The target is a DUF159 family protein from a Chloroflexota bacterium.

Target sequence: MCGAARFRWKDLLDPLIAKGIPIGPQPKPTQEPSATSADTDTLYESRYWSGEPILPVVHNGVLALCRWGNRNETRAYPPSGWAKHESYAAGVWDRYEPTMVTIPLVAGYEKGVWYGIDHGVRGLVVGAGADQRVYMLTTAADAAYAQLTDHDRMPWLIDQTVVVPHAGSRSQLRLW

Starting minibinder: SLTPEQVRKSLDSIYNFLRIRFREKGLSSPEAQRELQRLEEAYRAYKKGEMSPRELIQVFKDFIRFLQ

Predicted complex (target, then binder):
């Protein structure tokens, strides 16, 4: 399983810029050029066991930010950060009316190893409003993951069959 | 690729989350209140068509940096 994750705010927000259309008359330019985008290249690290961890989610092209799971702050949802895909497939989660989403991460952490995530991982979103939260879906670890991390469960990686160590400053191709 | 509606919904969702996160951190300093006011004014301008998505996203990035 993956107890910490990294994403980059730039990777999440910049796609929204290229597709936006002004609703009304354009304001006069007041700042040009103001973009030192170096301040947005920093990896954001979310750790499940820290304070109030968050994860980004994408569903039907819409980006949102969610609490990561439940550390027993409520009795309404499973006390975990993860959902086994086998339990999801068996209907164990049906009572929570989950939505399957993409969690657009660049790295995951397992037992002292940071590994790269190329296209995000699958997740389940439950709840609404301020109670909304996301659980990272997991599968049995494949041989590459188990060899690298010495662990028998892994995140459900999207379109990725090999994990390699993550250098921490590597650009991600496309999250969504 | 993203549609204008997907972009609008994403910006609305991020704005709502940032408001909730600010409240949860319990920030009350004059500096924090000015940051929140800046965020809210930018979002209103965006909804009125007076600010582009690019400009609003820059405000979001600055506010996220402030919260972190």
């Amino acid at each position: 399983m993956c107890g910490a994750a990294r994403f980059r705010w730039k990777d999440l927000l910049d796609p929204l810029i290229a597709k936006g259309i002004p609703i009304g008359p354009q304001p006069k330019p007041t700042q040009e050029p103001s973009a030192t985008s170096a301040d947005t290249d920093t990896l954001y690290e979310s750790r499940y066991w820290s304070g109030e961890p968050i994860l980004p989610v994408v569903h039907n092209g819409v980006l949102a930010l969610c609490r990561w799971g439940n550390r027993n702050e409520t009795r309404a949802y499973p006390p975990s950060g993860w959902a086994k895909h086998e339990s999801y497939a068996a209907g164990v989660w049906d009572r929570y009316e989950p939505t399957m989403v993409t969690i657009p991460l660049v790295a995951g952490y397992e037992k002292g190893v940071w590994y790269g995530i190329d296209h995000g991982v699958r997740g389940l979103v439950v709840g609404a409003g301020a109670d909304q939260r996301v659980y990272m879906l997991t599968t049995a670890a494949d041989a590459a993951y188990a060899q690298l991390t010495d662990h028998d469960r892994m995140p459900w990686l999207i379109d990725q069959t090999v994990v390699v160590p993550h250098a921490g400053s590597r650009s991600q191709l496309r999250l969504w | 690729s993203l549609t204008p509606e997907q972009v609008r919904k994403s910006l609305d969702s991020i704005y709502n989350f940032l408001r909730i996160r600010f409240r949860e951190k319990g920030l009350s300093s004059p500096e924090a209140q000015r940051e929140l006011q800046r965020l809210e004014e930018a979002y209103r301008a965006y909804k009125k068509g007076e600010m582009s998505p690019r400009e609003l996203i820059q405000v979001f990035k600055d506010f996220i940096r402030f919260l972190q």

All structures and binding changes here come from computation, not from experiments.

## Design 1: Q6W+E24L+E55N

Evaluating Q6W+E24L+E55N gives a binder predicted to bind far more weakly than the parent sequence, here the starting minibinder. Binder Gln6 normally hydrogen-bonds to the backbone of target Asn60. Binder Glu24 forms a salt bridge with target Arg67, despite the like-charged Glu52 nearby, while binder Glu55 has no steady contact. The variant cannot be placed reliably on the target, so the damage cannot be assigned to one mutation.

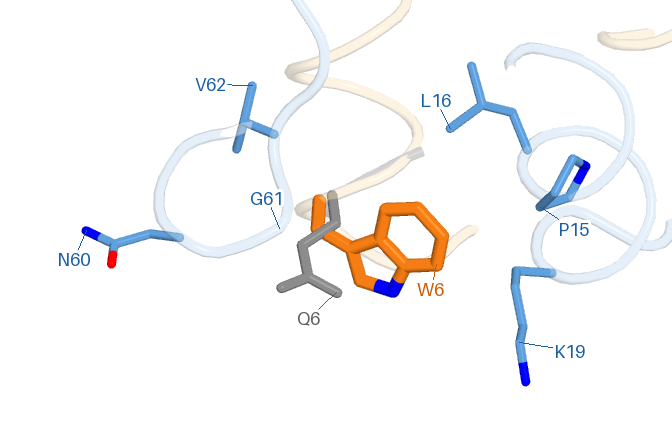
Q6W near target Asn60 and Gly61, with the old side chain gray, the new one orange and target residues blue. Here and below, any dashes link polar atoms that lie close in one sampled model; the description keeps to bonds found in a majority of the models.

## Design 2: F17V+R21H

Basically, F17V+R21H pushes predicted binding sharply downward. In the binder's first helix, Phe17 rests against target Ile54 and Leu65, and Arg21 pairs with target Glu52. Both replacements are shorter and histidine is mostly uncharged, so both interactions may fail, though there is no trustworthy model to check.

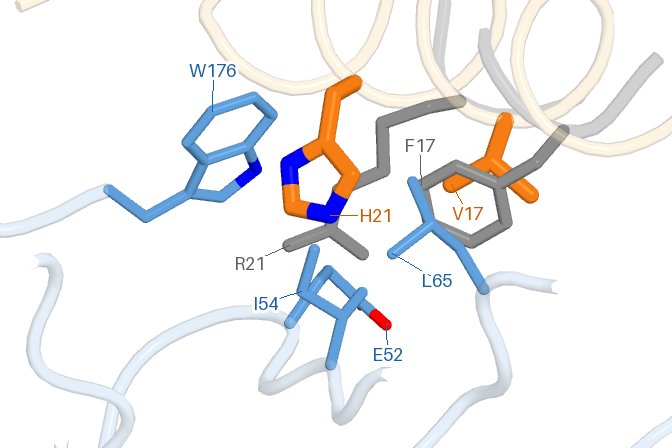
F17V+R21H beside target Glu52, Ile54 and Leu65.

## Design 3: S10T

Benchmarked against the parent sequence, S10T ranks lower for predicted binding. Like serine, binder Thr10 touches target Leu16 and Leu63 and hydrogen-bonds to the Leu63 backbone. However, the binder shifts and its Ile14 leaves target Leu63, suggesting little room for the extra methyl group.

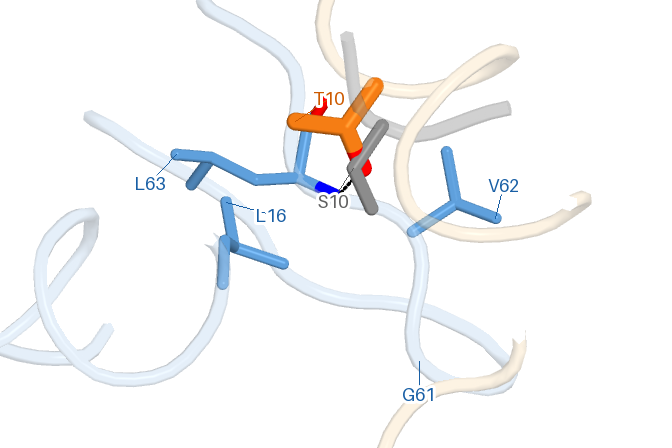
S10T between target Leu16 and Leu63.

## Design 4: Q6F

Assuming the binder acquires Q6F, the complex is expected to be far less stable. No dependable binding geometry emerges. Phenylalanine's side chain cannot replace glutamine's hydrogen bond to the target Asn60 backbone, and a bulky ring may fit this loop poorly, which would also be consistent with design 1.

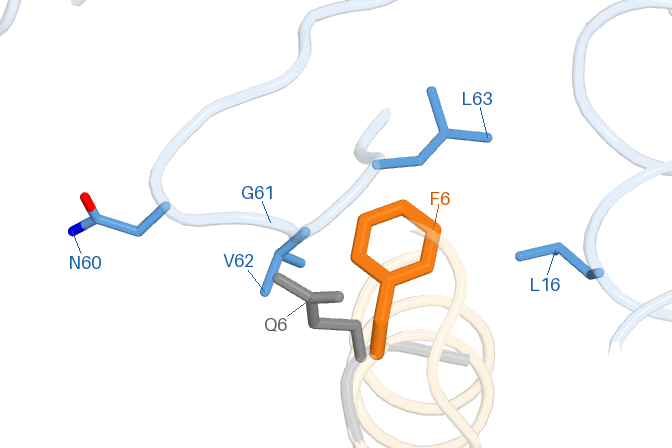
Q6F beside target Asn60, Gly61 and Val62.

## Design 5: I57V

On evaluation, the I57V binder is predicted to bind more strongly, and it becomes the parent sequence. Ile57, in the binder's third helix, contacts target Leu13, Leu16 and Ile17, whereas valine keeps Leu13 and Ile17. Losing a contact doesn't explain a gain, but perhaps the smaller side chain relieves crowding against the target helix.

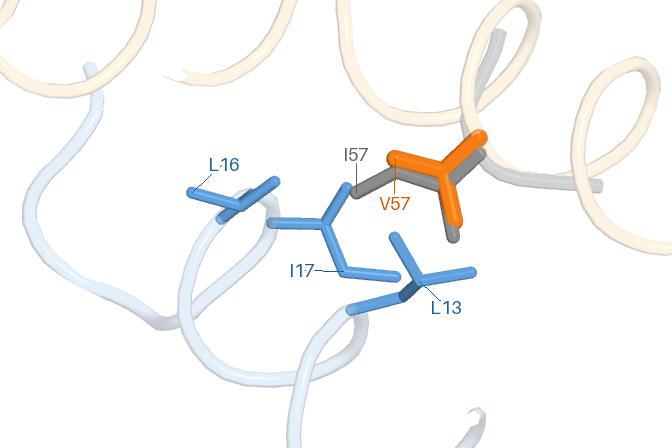
I57V facing target Leu13, Leu16 and Ile17.

## Design 6: R21Q

R21Q moves predicted binding essentially nowhere, so the parent sequence stays. Binder Arg21 hydrogen-bonds to the target Glu52 backbone, while Gln21 instead touches and hydrogen-bonds to target Tyr44, which binder Phe17 now also reaches. It looks like an even trade.

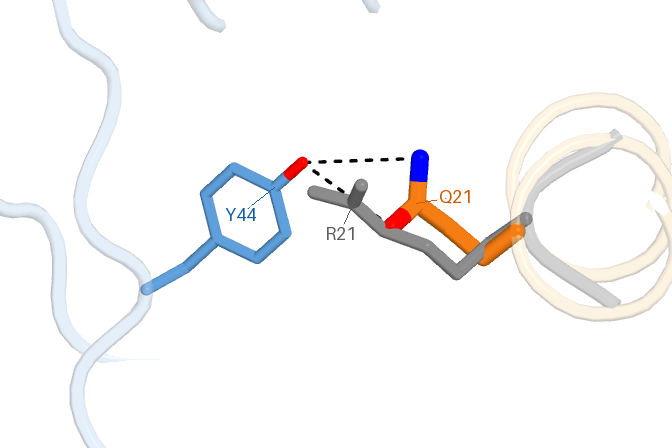
R21Q beside target Tyr44, with the old binder superimposed on the new pose.

## Design 7: F17L+I64F

Compared with the parent sequence, F17L+I64F ranks far lower for predicted binding, and its placement is uncertain. Binder Phe17 and Ile64 both lean on target Trp9, from different helices. Shrinking one and enlarging the other keeps them hydrophobic but plausibly spoils the fit around that ring. Either could be responsible.

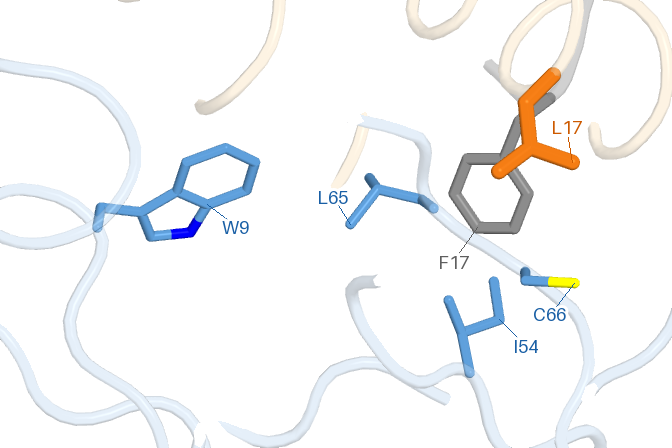
F17L near target Trp9, Ile54 and Leu65.

## Design 8: S10D

If the binder takes on S10D, the complex is predicted to be much less stable, with no convincing bound arrangement. Binder Ser10 sits against target Leu16 and Leu63. Aspartate would probably bury an unpaired charge there, and its carboxylate cannot donate a hydrogen bond as serine's hydroxyl can.

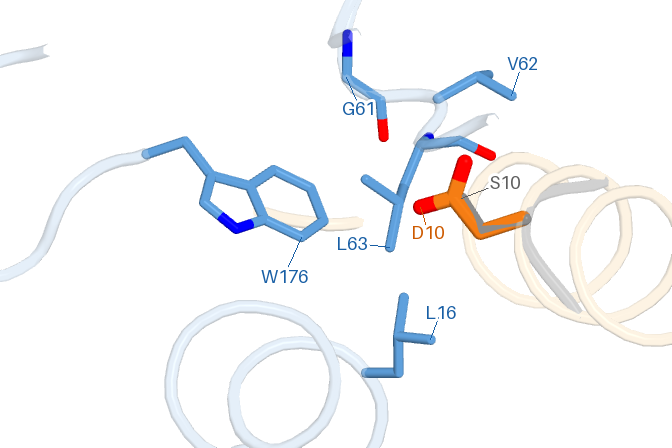
S10D, overlaid on the earlier pose, near target Leu16 and Leu63.

## Design 9: S10K

Evaluating S10K gives far weaker predicted binding than the parent sequence, again without a reliable structure. With both charges faring badly, the likely problem is fitting anything large or charged into the snug space beside target Leu16 and Leu63.

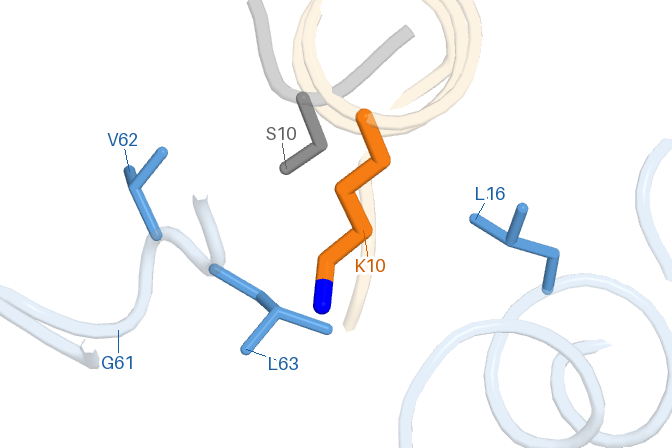
S10K among target Leu16, Gly61, Val62 and Leu63.

## Design 10: K9E+S10G+R54N

In short, K9E+S10G+R54N drives predicted binding steeply down and leaves the binder's position unresolved. Glycine removes the Ser10 hydroxyl and tends to destabilize helices. The other mutations reverse the charge beside target Val62 and shorten the side chain lying on target Ile17. Any of these could contribute.

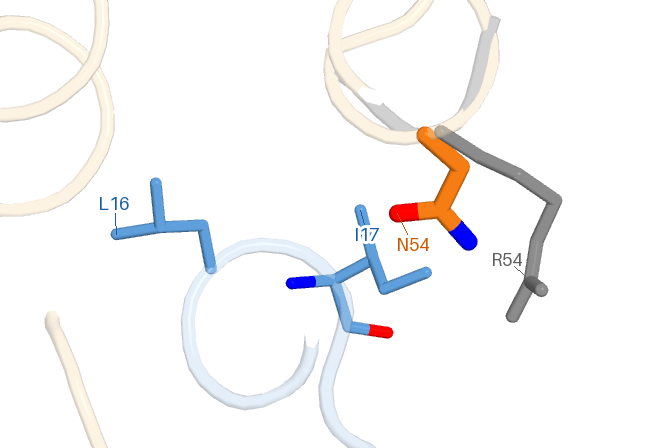
R54N, overlaid on the earlier pose, near target Leu16 and Ile17.

## Design 11: Q6S+L11F+F17L

Set against the parent sequence, Q6S+L11F+F17L ranks far lower for computed binding. The binder shifts, and its position 6 hydrogen bond moves from the backbone of target Asn60 to that of Gly61. Binder Phe11 touches target Leu16, as leucine does. Binder Leu17 keeps target Leu65 but loses Trp9 and Ile54, a plausible cost, although not one tested alone.

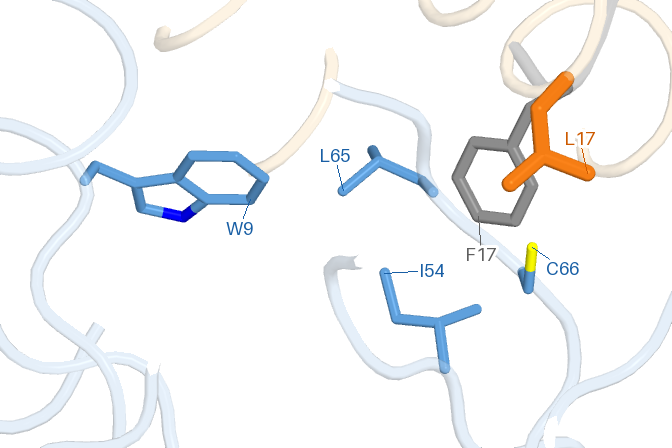
F17L with target Trp9, Ile54, Leu65 and Cys66.

## Design 12: K9I

Give the binder K9I and the complex is expected to be less stable. Both side chains lie against target Val62, so the contacts don't explain the drop. Possibly the β-branched isoleucine suits this helical position less well than flexible lysine.

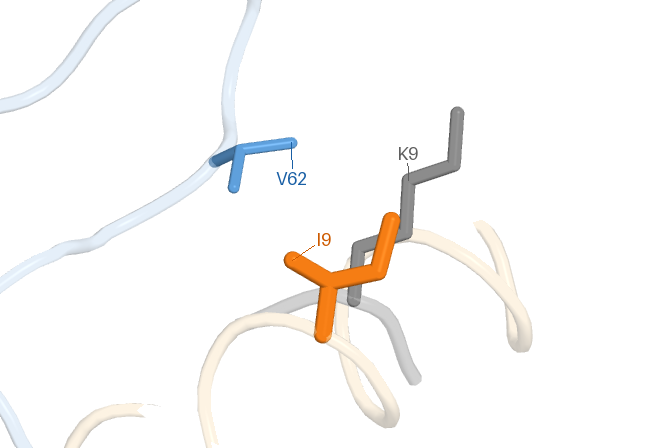
K9I next to target Val62.

## Design 13: S10W+L11Y+K61N

When evaluated, S10W+L11Y+K61N is predicted to bind far more weakly, and no credible complex results. Binder Ser10 and Leu11 both meet target Leu16, where two large rings could clash. Asparagine would also forfeit the salt bridge from binder Lys61 to target Asp14.

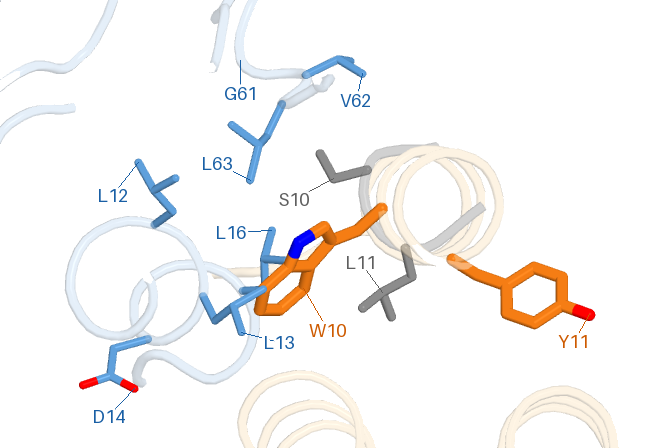
S10W+L11Y, overlaid on the earlier pose, near target Leu13, Leu16 and Leu63.

## Design 14: L2M+F17L

Basically, L2M+F17L sends predicted binding far downward. Leu2, in the binder's N-terminal loop, normally touches target Pro15, Leu16 and Gly61. The new contacts are too uncertain to read. Every design lacking binder Phe17 fares badly, which suggests the ring matters, but each carries other mutations too.

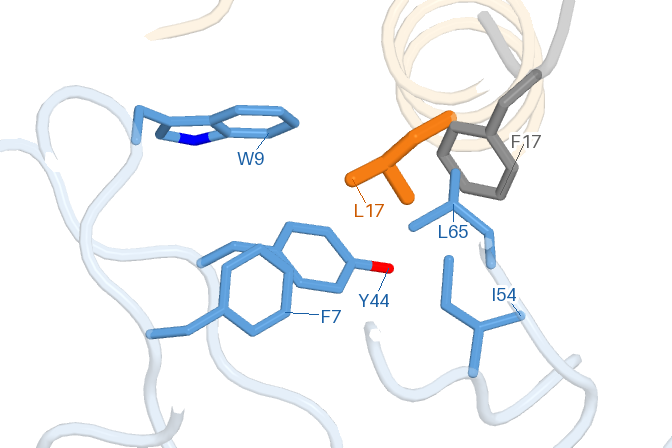
F17L amid target Trp9, Tyr44, Ile54 and Leu65.

## Design 15: V7I+K9L+P53M

Benchmarked against the parent sequence, V7I+K9L+P53M ranks lower for modelled binding. Binder Met53 settles onto target Leu16 and Ile17, which proline only grazes, and binder Leu9 keeps the contact with target Val62. But the binder shifts, its position 7 trades target Leu16 for Lys19, and its Leu2 leaves target Pro15. Those changes may outweigh the added packing.

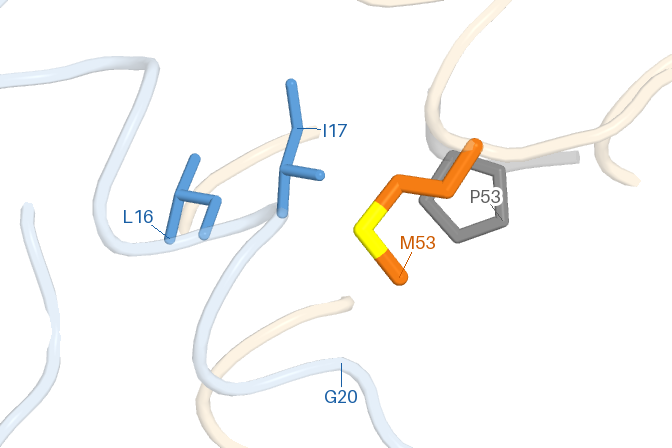
P53M near target Leu16, Ile17 and Gly20, with the old binder superimposed on the new pose.

## Design 16: R21Q+K61W

Assuming the binder acquires R21Q+K61W, the complex is predicted to be more stable, and both mutations join I57V in the parent sequence. Binder Trp61 gives up lysine's salt bridge to target Asp14, but keeps target Leu13 and spreads across Trp9, Lys10 and Thr42. Binder Gln21 again swaps target Glu52 for Tyr44. In the shifted pose, binder Ser13 gains a hydrogen bond to the target Leu65 backbone.

Since R21Q alone is about neutral, K61W appears to supply the gain, at least alongside Gln21, probably because its broad ring buries more surface.

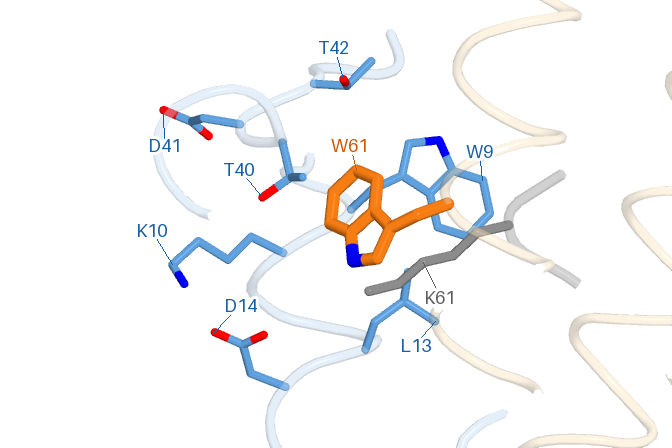
K61W among target Trp9, Lys10, Leu13, Asp14 and Thr42.

## Design 17: K9R+P53A+W61Y

Evaluating K9R+P53A+W61Y gives stronger predicted binding than the parent sequence, and all three mutations carry forward. Binder Tyr61 loses target Trp9 and Thr42, keeps Lys10 and Leu13, and hydrogen-bonds to Asp14. Binder Arg9 stays on target Val62, and binder Ala53 just brushes target Ile17. Elsewhere, binder Ile14 reaches target Leu13, and binder Leu2 exchanges target Pro15 for Ile23. Tyrosine's ring and hydroxyl seem suited to a partly hydrophobic, partly charged patch, but the credit belongs to the whole set.

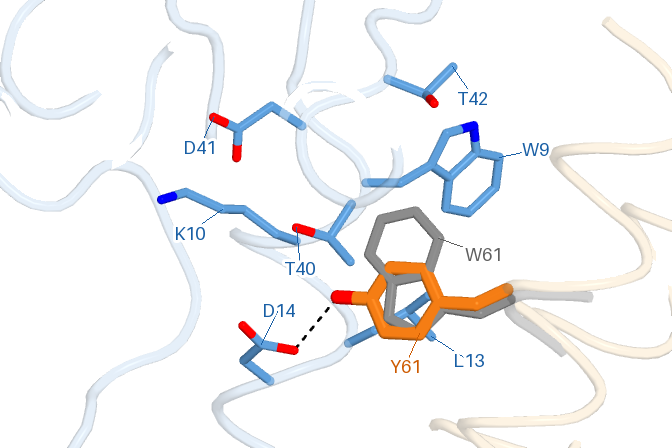
W61Y beside target Lys10, Leu13 and Asp14.

## Design 18: E24R+I64S

Put simply, E24R+I64S pushes predicted binding far down, and neither mutation is kept. Binder Arg24 makes a salt bridge with target Glu52, which glutamate scarcely reaches. Meanwhile, binder position 64 leaves target Trp9 for Trp176, the pose shifts, and the recently gained contacts of binder Ser13 and Ile14 disappear. Losing isoleucine's hydrophobic cover on Trp9 is a plausible cause, though it isn't isolated.

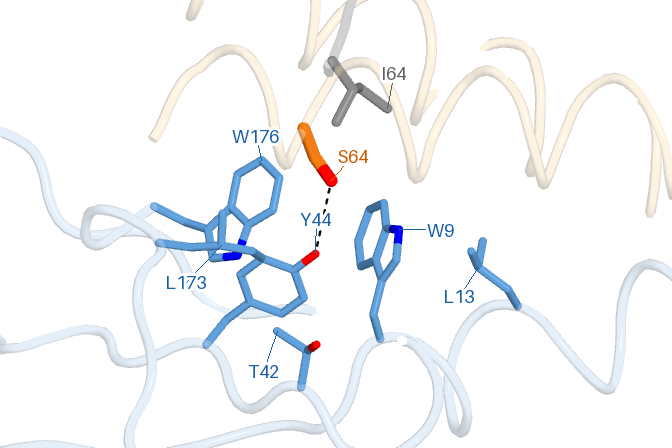
I64S near target Trp9 and Trp176.

## The resulting binder

The best overall is design 17, which carries K9R+R21Q+P53A+I57V+K61Y and is predicted to bind far better than the start.

Final sequence: SLTPEQVRRSLDSIYNFLRIQFREKGLSSPEAQRELQRLEEAYRAYKKGEMSARELVQVFYDFIRFLQ

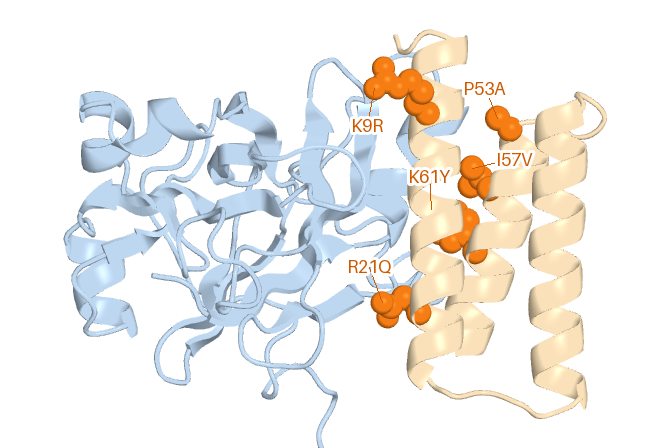
The whole final complex, with the target pale blue, the binder pale orange and side chains changed from the start as orange spheres.

## What this target wants

The predictions favor a binder whose first and third helices cover the hydrophobic surface around target Trp9, Leu13, Leu16, Ile17, Leu63 and Leu65. On the first helix, they favor Gln6 and a small Ser10 for hydrogen bonds to the target backbone, lysine or arginine at 9, and probably an aromatic Phe17. Arginine and glutamine both serve at 21. On the third helix, they favor valine over isoleucine at 57, tryptophan or tyrosine at 61, and probably an aliphatic Ile64.

They argue against charge or added bulk at binder position 10, aromatic rings at 6 and isoleucine at 9. Shrinking binder Phe17 or replacing Ile64 also looks risky, although that evidence comes only from combined mutations.